# Mutating a nanobody against glutaredoxin

The target is a glutaredoxin from Pseudomonadota.

Target sequence: MSRSVLDQSCIHPSAVSSVGGGYQETLNEVQQALAENSIVVVGMAQNPFCRKARQQLQKSGHSFCDLSYGSYFSQWHRRLAIKLWSGWPSLPMVFVNGVLIGGANELQALASSGELDTLLSDKK

Starting nanobody, numbered sequentially along the chain: QVQLVESGGGSVQAGGSLRLSCAASGVTDDIYNMGWFRQAPGKQREFVAAIDLEDGSTYYADSVKGRFTITRDNAKNTMYLQMDSLKPEDTAVYYCNAVDFPSESYVRTYWGQGTQVTVSS

This is the structural model for those sequences.
Amino acid sequence: MSRSVLDQSCIHPSAVSSVGGGYQETLNEVQQALAENSIVVVGMAQNPFCRKARQQLQKSGHSFCDLSYGSYFSQWHRRLAIKLWSGWPSLPMVFVNGVLIGGANELQALASSGELDTLLSDKK
Amino acid sequence: QVQLVESGGGSVQAGGSLRLSCAASGVTDDIYNMGWFRQAPGKQREFVAAIDLEDGSTYYADSVKGRFTITRDNAKNTMYLQMDSLKPEDTAVYYCNAVDFPSESYVRTYWGQGTQVTVSS
């Protein structure tokens, strides 16, 4: 199953450079972190769900890369670009071995079931 | 529903001080952040200061660091902005702001009506 994405043929040439939200340097930073770390959390300051995700990982003793892009009134467009890229509509975004597992609630569910440790044991 | 009411605005000479207050009413259990924004005539609204209501961390715009202090009195559901060493550039309407997170995917923002601060040279 794939998410619905507007066909490129339905995008006027004058709009093409604006599609995807921009901020390629930020997206490169995220992708580099995914290549270098077993767990990456993409989030922001002043967000209780981002705090919940970080605390869950700290409590379980897992190392993770914490990428934080602003607060809810700063770096708005960088966070939008990341959401457009990943398709995940909120923060945090939690990645395990380069695979998006979801946000704070999904992380908690995987940790509680023991499945997080299973995912981390898989080939990186 | 959260409602925010600002007070403490007024006119002051450069170098002076003012203390803004923001009284919050309504449901506060879900409020995660409170803060202050300001808007000068012809300018975009800009961030001034914020406080994280969970851990008490404070955040300031570079233009006000060292001169402004945000605090909260939980017993009175009131947030304060102490503004010292005021400059004419601080002249603006100051808005109290609050943010709650009803769910991971939904952020809700509340604004007060604003209070005028005027700093004369």
């Amino acid at each position: 199953m794939s998410r619905s994405v507007l066909d490129q043929s339905c995008i006027h040439p004058s709009a093409v450079s604006s599609v995807g939200g921009g901020y390629q340097e930020t997206l490169n930073e995220v992708q580099q972190a995914l290549a270098e770390n077993s767990i990456v959390v993409v989030g922001m300051a002043q967000n209780p769900f981002c705090r919940k995700a970080r605390q869950q990982l700290q409590k379980s003793g897992h190392s993770f890369c914490d990428l934080s892009y602003g607060s809810y009134f700063s770096q708005w467009h960088r966070r939008l670009a990341i959401k457009l890229w990943s398709g995940w509509p909120s923060l945090p975004m939690v990645f395990v071995n380069g695979v998006l597992i979801g946000g704070a609630n999904e992380l908690q569910a995987l940790a509680s079931s023991g499945e997080l440790d299973t995912l981390l044991s898989d080939k990186k | 529903q959260v409602q925010l009411v600002e007070s403490g605005g007024g006119s002051v000479q450069a170098g002076g001080s003012l203390r803004l207050s923001c009284a919050a009413s309504g449901v506060t259990d879900d409020i995660y952040n409170m803060g202050w924004f300001r808007q000068a005539p012809g300018k975009q609204r800009e961030f001034v200061a914020a406080i994280d209501l969970e851990d008490g961390s404070t955040y300031y715009a570079d233009s006000v660091k060292g001169r402004f202090t945000i605090t909260r009195d939980n017993a009175k559901n009131t947030m304060y902005l102490q503004m010292d060493s005021l400059k004419p550039e601080d002249t603006a309407v100051y808005y109290c702001n609050a943010v709650d997170f009803p769910s991971e995917s939904y952020v809700r923002t509340y604004w007060g009506q604003g209070t005028q601060v005027t700093v004369s040279s």

All structures and binding effects here are computed, not measured, and may be mistaken.

## Asparagine in place of Phe101

The binder's Phe101, in the CDR3 loop, rests against target Asn47, Pro48 and Phe49. The candidate is predicted to bind worse than its parent, the best design so far, and cannot be placed reliably on the target. A small polar amide probably covers the proline and phenylalanine rings poorly.

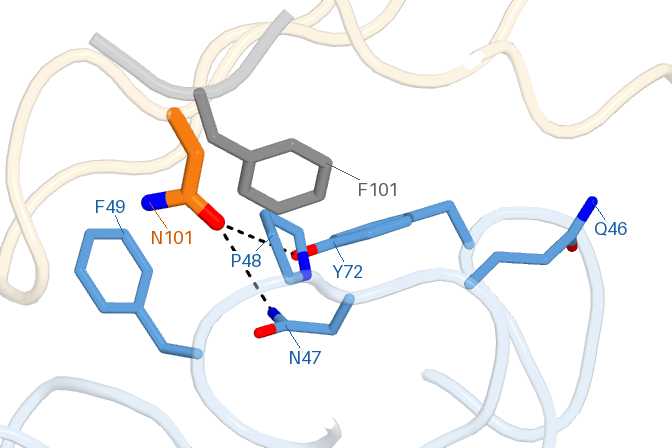
Asparagine (orange) in place of Phe101 (gray) near target Asn47, Pro48 and Phe49 (blue). Throughout, dashed lines are the polar contacts of just the one model drawn; the text goes by what most predictions agree on, which may be fewer bonds.

## Methionine in place of Tyr59, isoleucine in place of Val99

Tyr59 in CDR2 lies against target Gln46, while Val99 in CDR3 makes no lasting contact. This candidate comes out ahead in the prediction and becomes the parent.

Met59 reaches target Ser71 as well as Gln46, and Ile99 meets target Tyr72, although binder Asn33 loses one of its hydrogen bonds to Gln46. Broader packing may explain the gain, but this comparison cannot divide the credit.

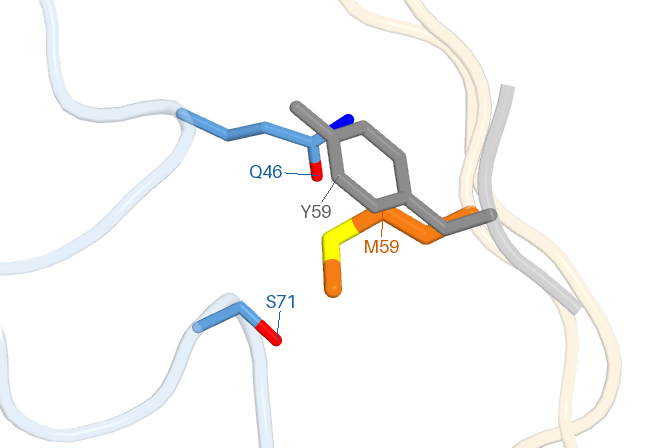
Methionine in place of Tyr59, with target Gln46 and Ser71.

## Tyrosine in place of Ser57 and Ile99, aspartate in place of Glu104

Ser57 in CDR2 grazes target Gln46, and Ile99 touches target Tyr72. Glu104 in CDR3 lies along target Phe49, Gly103 and Ala104, hydrogen-bonding to the Ala104 backbone and Asn105.

Predicted binding is far worse, and no dependable pose emerges. The tyrosines may crowd the interface, or the shorter aspartate may miss its partners.

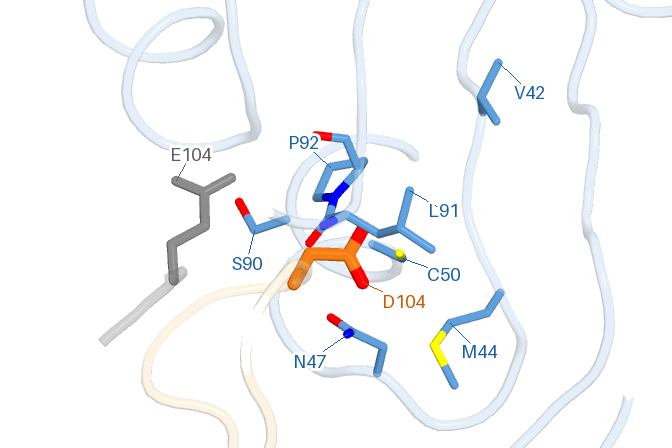
Aspartate in place of Glu104, overlaid on the parent's pose, near target Met44, Asn47, Ser90 and Leu91.

## Glutamine in place of Glu104

Besides making those hydrogen bonds, the binder's Glu104 holds its negative charge close to target Glu106. The candidate performs about the same in silico, so the parent stays.

Gln104 hydrogen-bonds to target Glu106 and the backbone of Ala104 and Asn105. Removing the charge should relieve repulsion, but a neutral amide may also be a weaker partner for backbone NH groups.

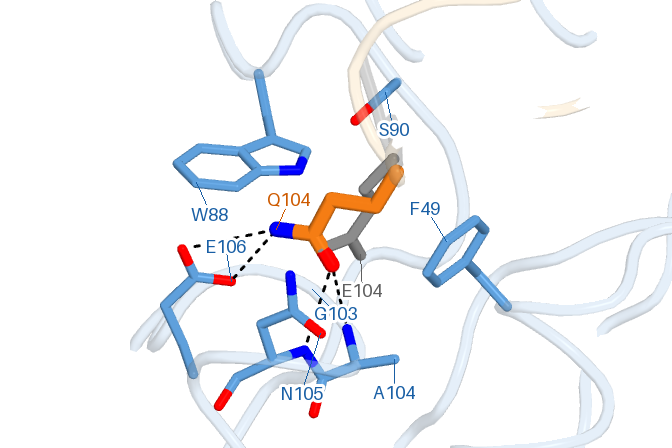
Glutamine in place of Glu104, with target Phe49, Ala104, Asn105 and Glu106.

## Methionine in place of Asn97, tryptophan in place of Phe101, glutamine in place of Glu104

In CDR3, Asn97 only brushes target Phe73, Phe101 covers target Asn47 through Phe49, and Glu104 sits near target Glu106. The candidate outperforms the parent in silico, and all three mutations carry forward.

Met97 settles against Phe73, and Trp101 covers the same patch with a larger ring. Gln104 hydrogen-bonds to target Glu106 and, through the backbone, Ser90, while binder Thr109 gains a hydrogen bond to target Tyr72. Since glutamine alone changed little, added nonpolar contact at 97, 101 or both is the likelier cause.

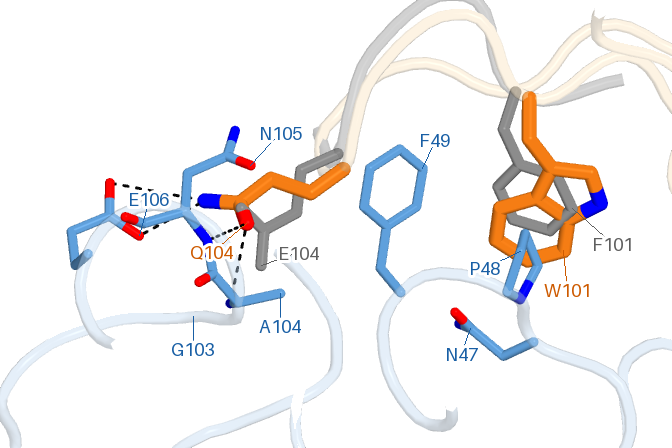
Glutamine in place of Glu104 and tryptophan in place of Phe101, with target Pro48, Phe49, Asn105 and Glu106.

## Aspartate in place of Asn33, lysine in place of Ser57

Asn33 in CDR1 hydrogen-bonds to the backbone of target Gln46, and Ser57 now hydrogen-bonds to that residue too. This pair falls far behind in the prediction.

Asp33 merely touches Gln46, Lys57 has no stable partner, and binder Glu54, Met59 and Ile99 each lose some packing. Dismantling the hydrogen bonds around Gln46 is a plausible cause.

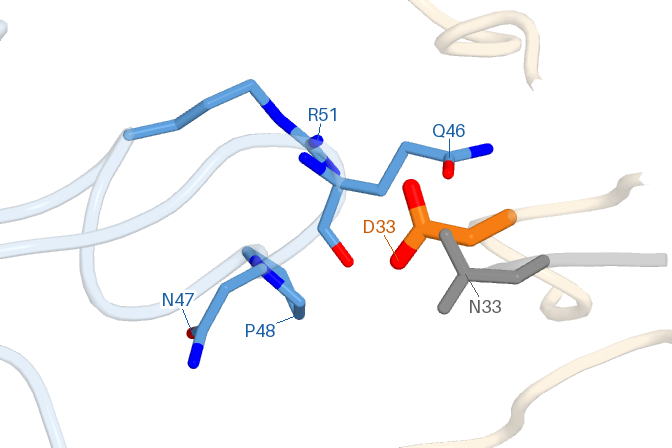
Aspartate in place of Asn33, with target Gln46, Asn47, Pro48 and Arg51.

## Glutamate in place of Ile51, phenylalanine in place of Ser103

Ile51 in CDR2 has only glancing contact with target Gln46, as does Ser103 in CDR3 with target Phe49. The candidate is predicted to bind far worse, and its position on the target is uncertain.

Such marginal contacts explain little. Ile51 usually faces a nanobody's core, where a charge could disturb the loop, though the bulky Phe103 may also interfere.

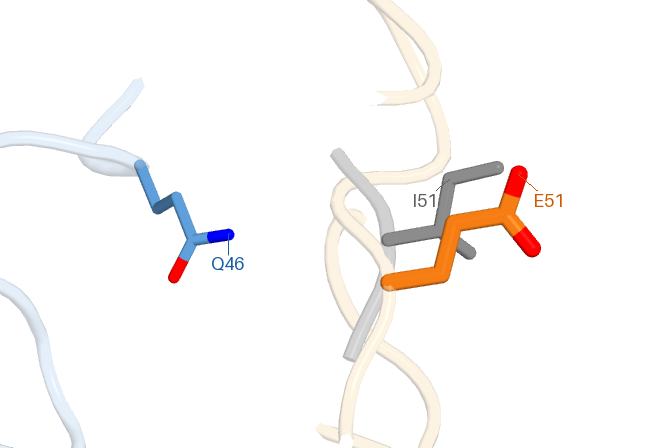
Glutamate in place of Ile51, with target Gln46.

## Tyrosine in place of Met59, valine in place of Ile99, glutamate in place of Gln104

These mutations restore starting residues. In the parent, Met59 touches target Gln46 and Ser71, Ile99 spans target Tyr72 and Phe73, and Gln104 hydrogen-bonds to target Ser90 and Ala104 through Glu106.

The candidate underperforms by a wide margin in silico and yields no trustworthy pose. Glutamate and glutamine were comparable at 104 earlier, so suspicion falls mainly on positions 59 and 99.

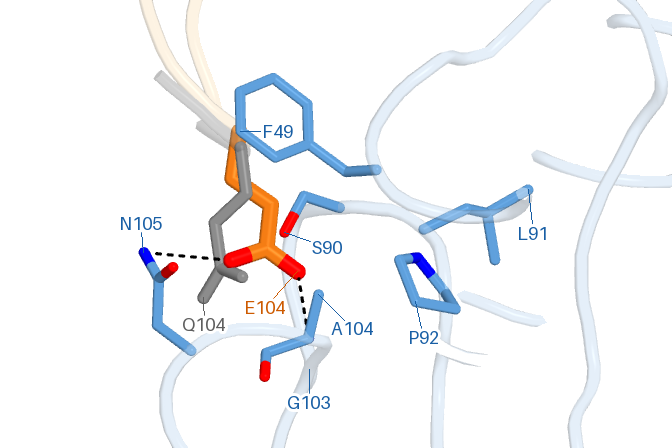
Glutamate in place of Gln104, with target Phe49, Ser90, Ala104 and Asn105.

## Methionine in place of Trp101, threonine in place of Gln104, histidine in place of Thr109

All three sit in CDR3: Trp101 covers target Asn47 through Phe49, Gln104 reaches target Ala104 through Glu106, and Thr109 hydrogen-bonds to target Tyr72. The candidate comes out far behind, with no reliable arrangement predicted for the complex.

Losing the aromatic ring or shortening residue 104 could each be costly, and the histidine's effect cannot be separated from theirs.

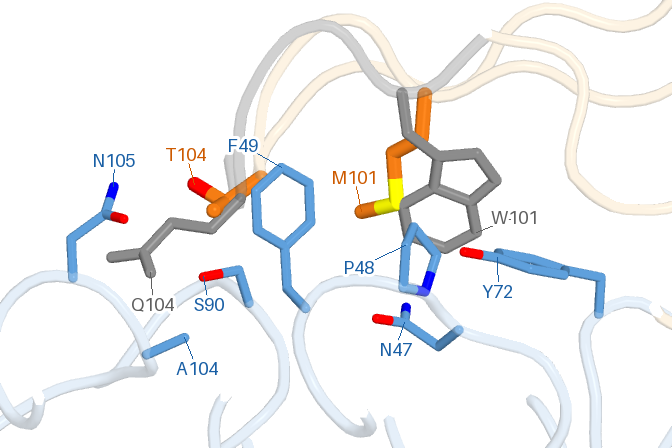
Threonine in place of Gln104 and methionine in place of Trp101, with target Pro48, Phe49, Ala104 and Asn105.

## Valine in place of Asn33

The binder's Asn33 hydrogen-bonds to the backbone of target Gln46. With this single mutation, predicted binding is worse.

Val33 touches target Gln46 and Phe73, but its side chain cannot hydrogen-bond, and binder Ser57 loses its bonds to Gln46 too. New nonpolar contacts, including binder Met59 with Phe73, apparently fail to compensate.

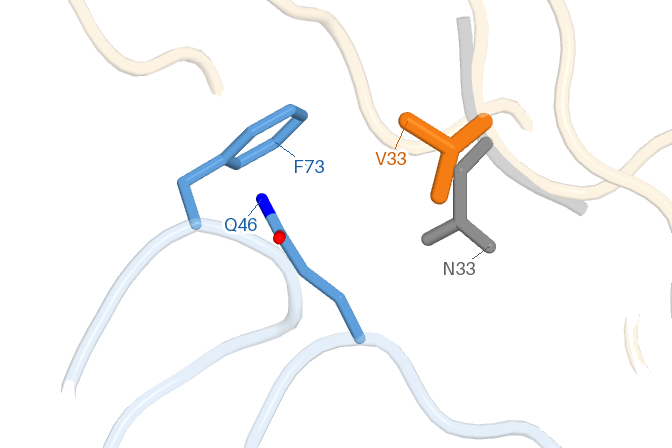
Valine in place of Asn33, with target Gln46 and Phe73.

## Tryptophan in place of Tyr32, leucine in place of Asp52

Tyr32 in CDR1 leans on target Pro48. Asp52 in CDR2 touches target Gln46 and forms a salt bridge with target Arg51. The candidate underperforms the parent in silico.

Trp32 makes no persistent contact, and Leu52 still touches Gln46 but has no charge to offer Arg51. Either loss could account for the result.

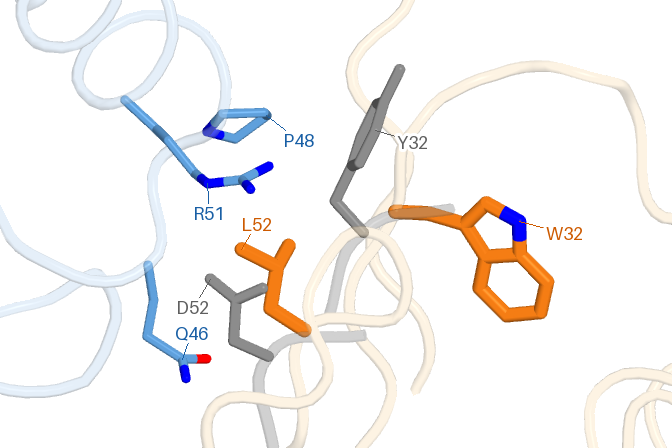
Leucine in place of Asp52 and tryptophan in place of Tyr32, with target Gln46, Pro48 and Arg51.

## Phenylalanine in place of Tyr32, histidine in place of Asn33, threonine in place of Asp52

In the parent, these residues engage target Pro48, the Gln46 backbone and Arg51, respectively. The prediction puts this candidate far behind.

Phe32 keeps the Pro48 contact, His33 lies against target Gln46 and Phe73, and Thr52 hydrogen-bonds to Gln46. However, the salt bridge from 52 and the backbone hydrogen bonds from 33 and binder Ser57 disappear, probably outweighing the new contacts.

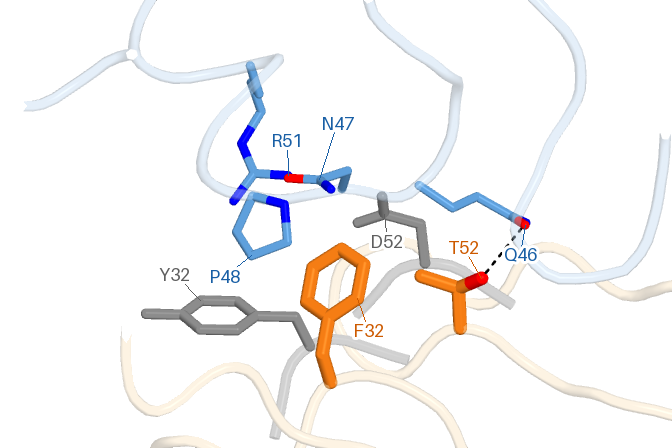
Phenylalanine in place of Tyr32 and threonine in place of Asp52, with target Gln46, Pro48 and Arg51.

## Glutamate in place of Asp100

Asp100 in CDR3 has no consistent contact with the target. The candidate is predicted to bind better and becomes the parent.

Glu100 has none either, so contacts do not explain the gain. The longer side chain might influence the loop's shape.

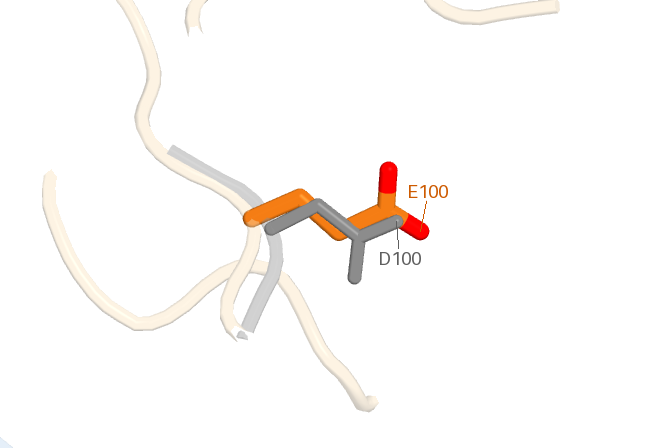
Glutamate in place of Asp100, with no target residue close enough to draw.

## Valine in place of Ile99

The binder's Ile99 lies across target Tyr72 and Phe73. Valine comes out behind in the prediction.

One carbon smaller, it keeps Tyr72 but loses Phe73. This isolated change suggests that isoleucine's extra reach matters.

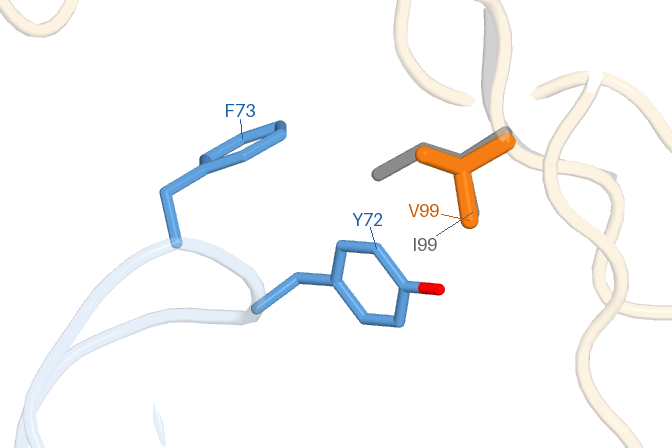
Valine in place of Ile99, with target Tyr72 and Phe73.

## Valine in place of Asn33, aspartate in place of Tyr106, asparagine in place of Thr109

Asn33 hydrogen-bonds to the backbone of target Gln46, Tyr106 in CDR3 has no regular partner, and Thr109 hydrogen-bonds to target Tyr72. The candidate is predicted to bind far worse.

Asn109 preserves the Tyr72 bond and Asp106 stays unengaged, but Val33 touches only target Phe73. Binder Ser57 and Gln104 also lose hydrogen bonds, to target Gln46 and Ser90 respectively. Valine probably contributes, though the drop exceeds what it caused alone in the previous parent.

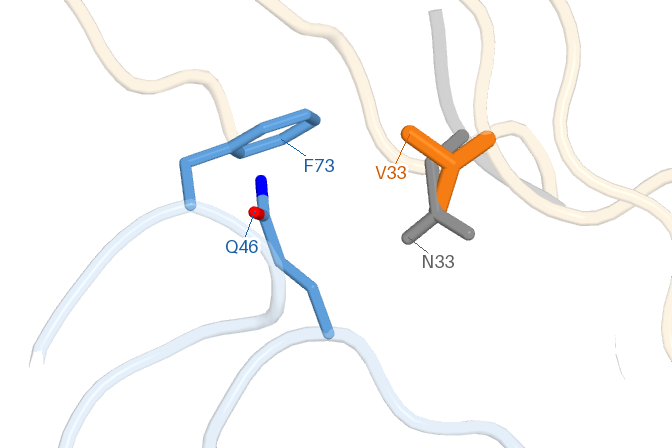
Valine in place of Asn33, with target Gln46 and Phe73.

## Valine in place of both Asn33 and Ile99

Asn33 holds the backbone of target Gln46, while Ile99 bridges target Tyr72 and Phe73. In silico, the double mutant underperforms heavily.

Val33 touches Gln46 and Phe73 without hydrogen-bonding, binder Ser57 loses its backbone bond to Gln46, and Val99 reaches only Tyr72. Each mutation was unfavorable alone, and their costs appear to accumulate.

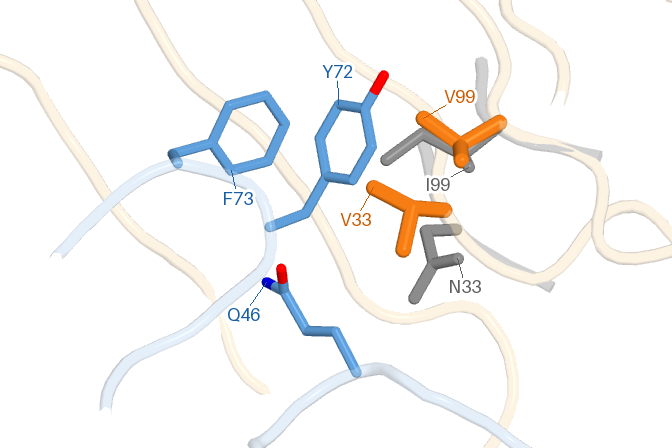
Valine in place of Asn33 and Ile99, with target Gln46, Tyr72 and Phe73.

## Valine in place of Ile99, aspartate in place of Tyr106

Ile99 contacts target Tyr72 and Phe73, whereas Tyr106 makes no lasting contact. This candidate is predicted to bind worse.

Val99 again loses Phe73 and Asp106 finds no partner, though binder Trp101 gains contact with target Met44. The result resembles that of valine alone, suggesting that position 106 matters little.

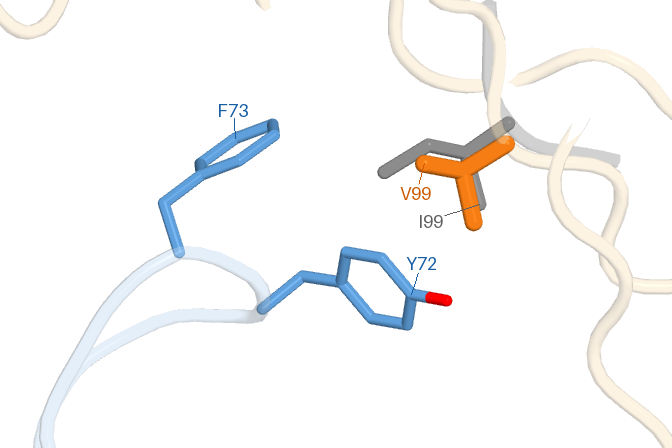
Valine in place of Ile99, with target Tyr72 and Phe73.

## What the predictions favor

The best design carries Met59, Met97, Ile99, Glu100, Trp101 and Gln104. It is predicted to bind far better than the starting nanobody, with moderate confidence in the modelled interface.

Final sequence: QVQLVESGGGSVQAGGSLRLSCAASGVTDDIYNMGWFRQAPGKQREFVAAIDLEDGSTMYADSVKGRFTITRDNAKNTMYLQMDSLKPEDTAVYYCMAIEWPSQSYVRTYWGQGTQVTVSS

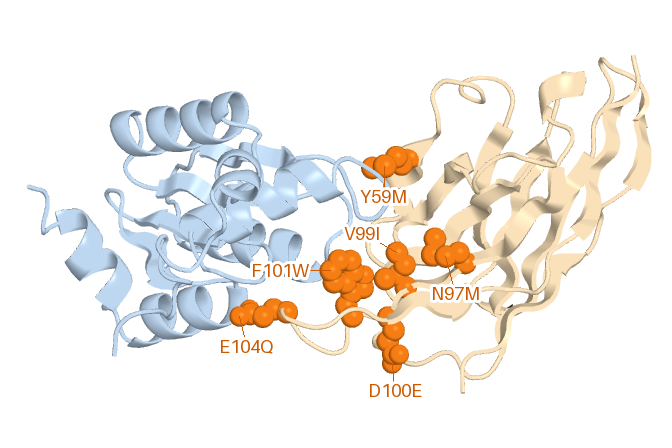
The final complex, with the target pale blue, the binder pale orange and the mutated side chains as orange spheres.

The predictions favor nonpolar cover for the target's rings. Binder Ile99 spans target Tyr72 and Phe73, with Met97 and framework Phe37 and Phe47 also meeting Phe73. Target Pro48 and Phe49 suit an aromatic residue at binder position 101.

Target Gln46 favors neutral hydrogen-bonding partners, binder Asn33 and Ser57, with Met59 alongside. Target Arg51 pairs with the acidic binder residues Asp52, Glu54 and Asp55. At binder position 104, either glutamine or glutamate can reach target Ala104 and Asn105. Glutamate is preferred to aspartate at binder position 100, for reasons that remain unclear.

The clearest binder changes to avoid are valine at 33 or 99 and asparagine at 101. Shortening residue 104 or removing the charge at 52 also looks unfavorable, although both were tried only alongside other mutations.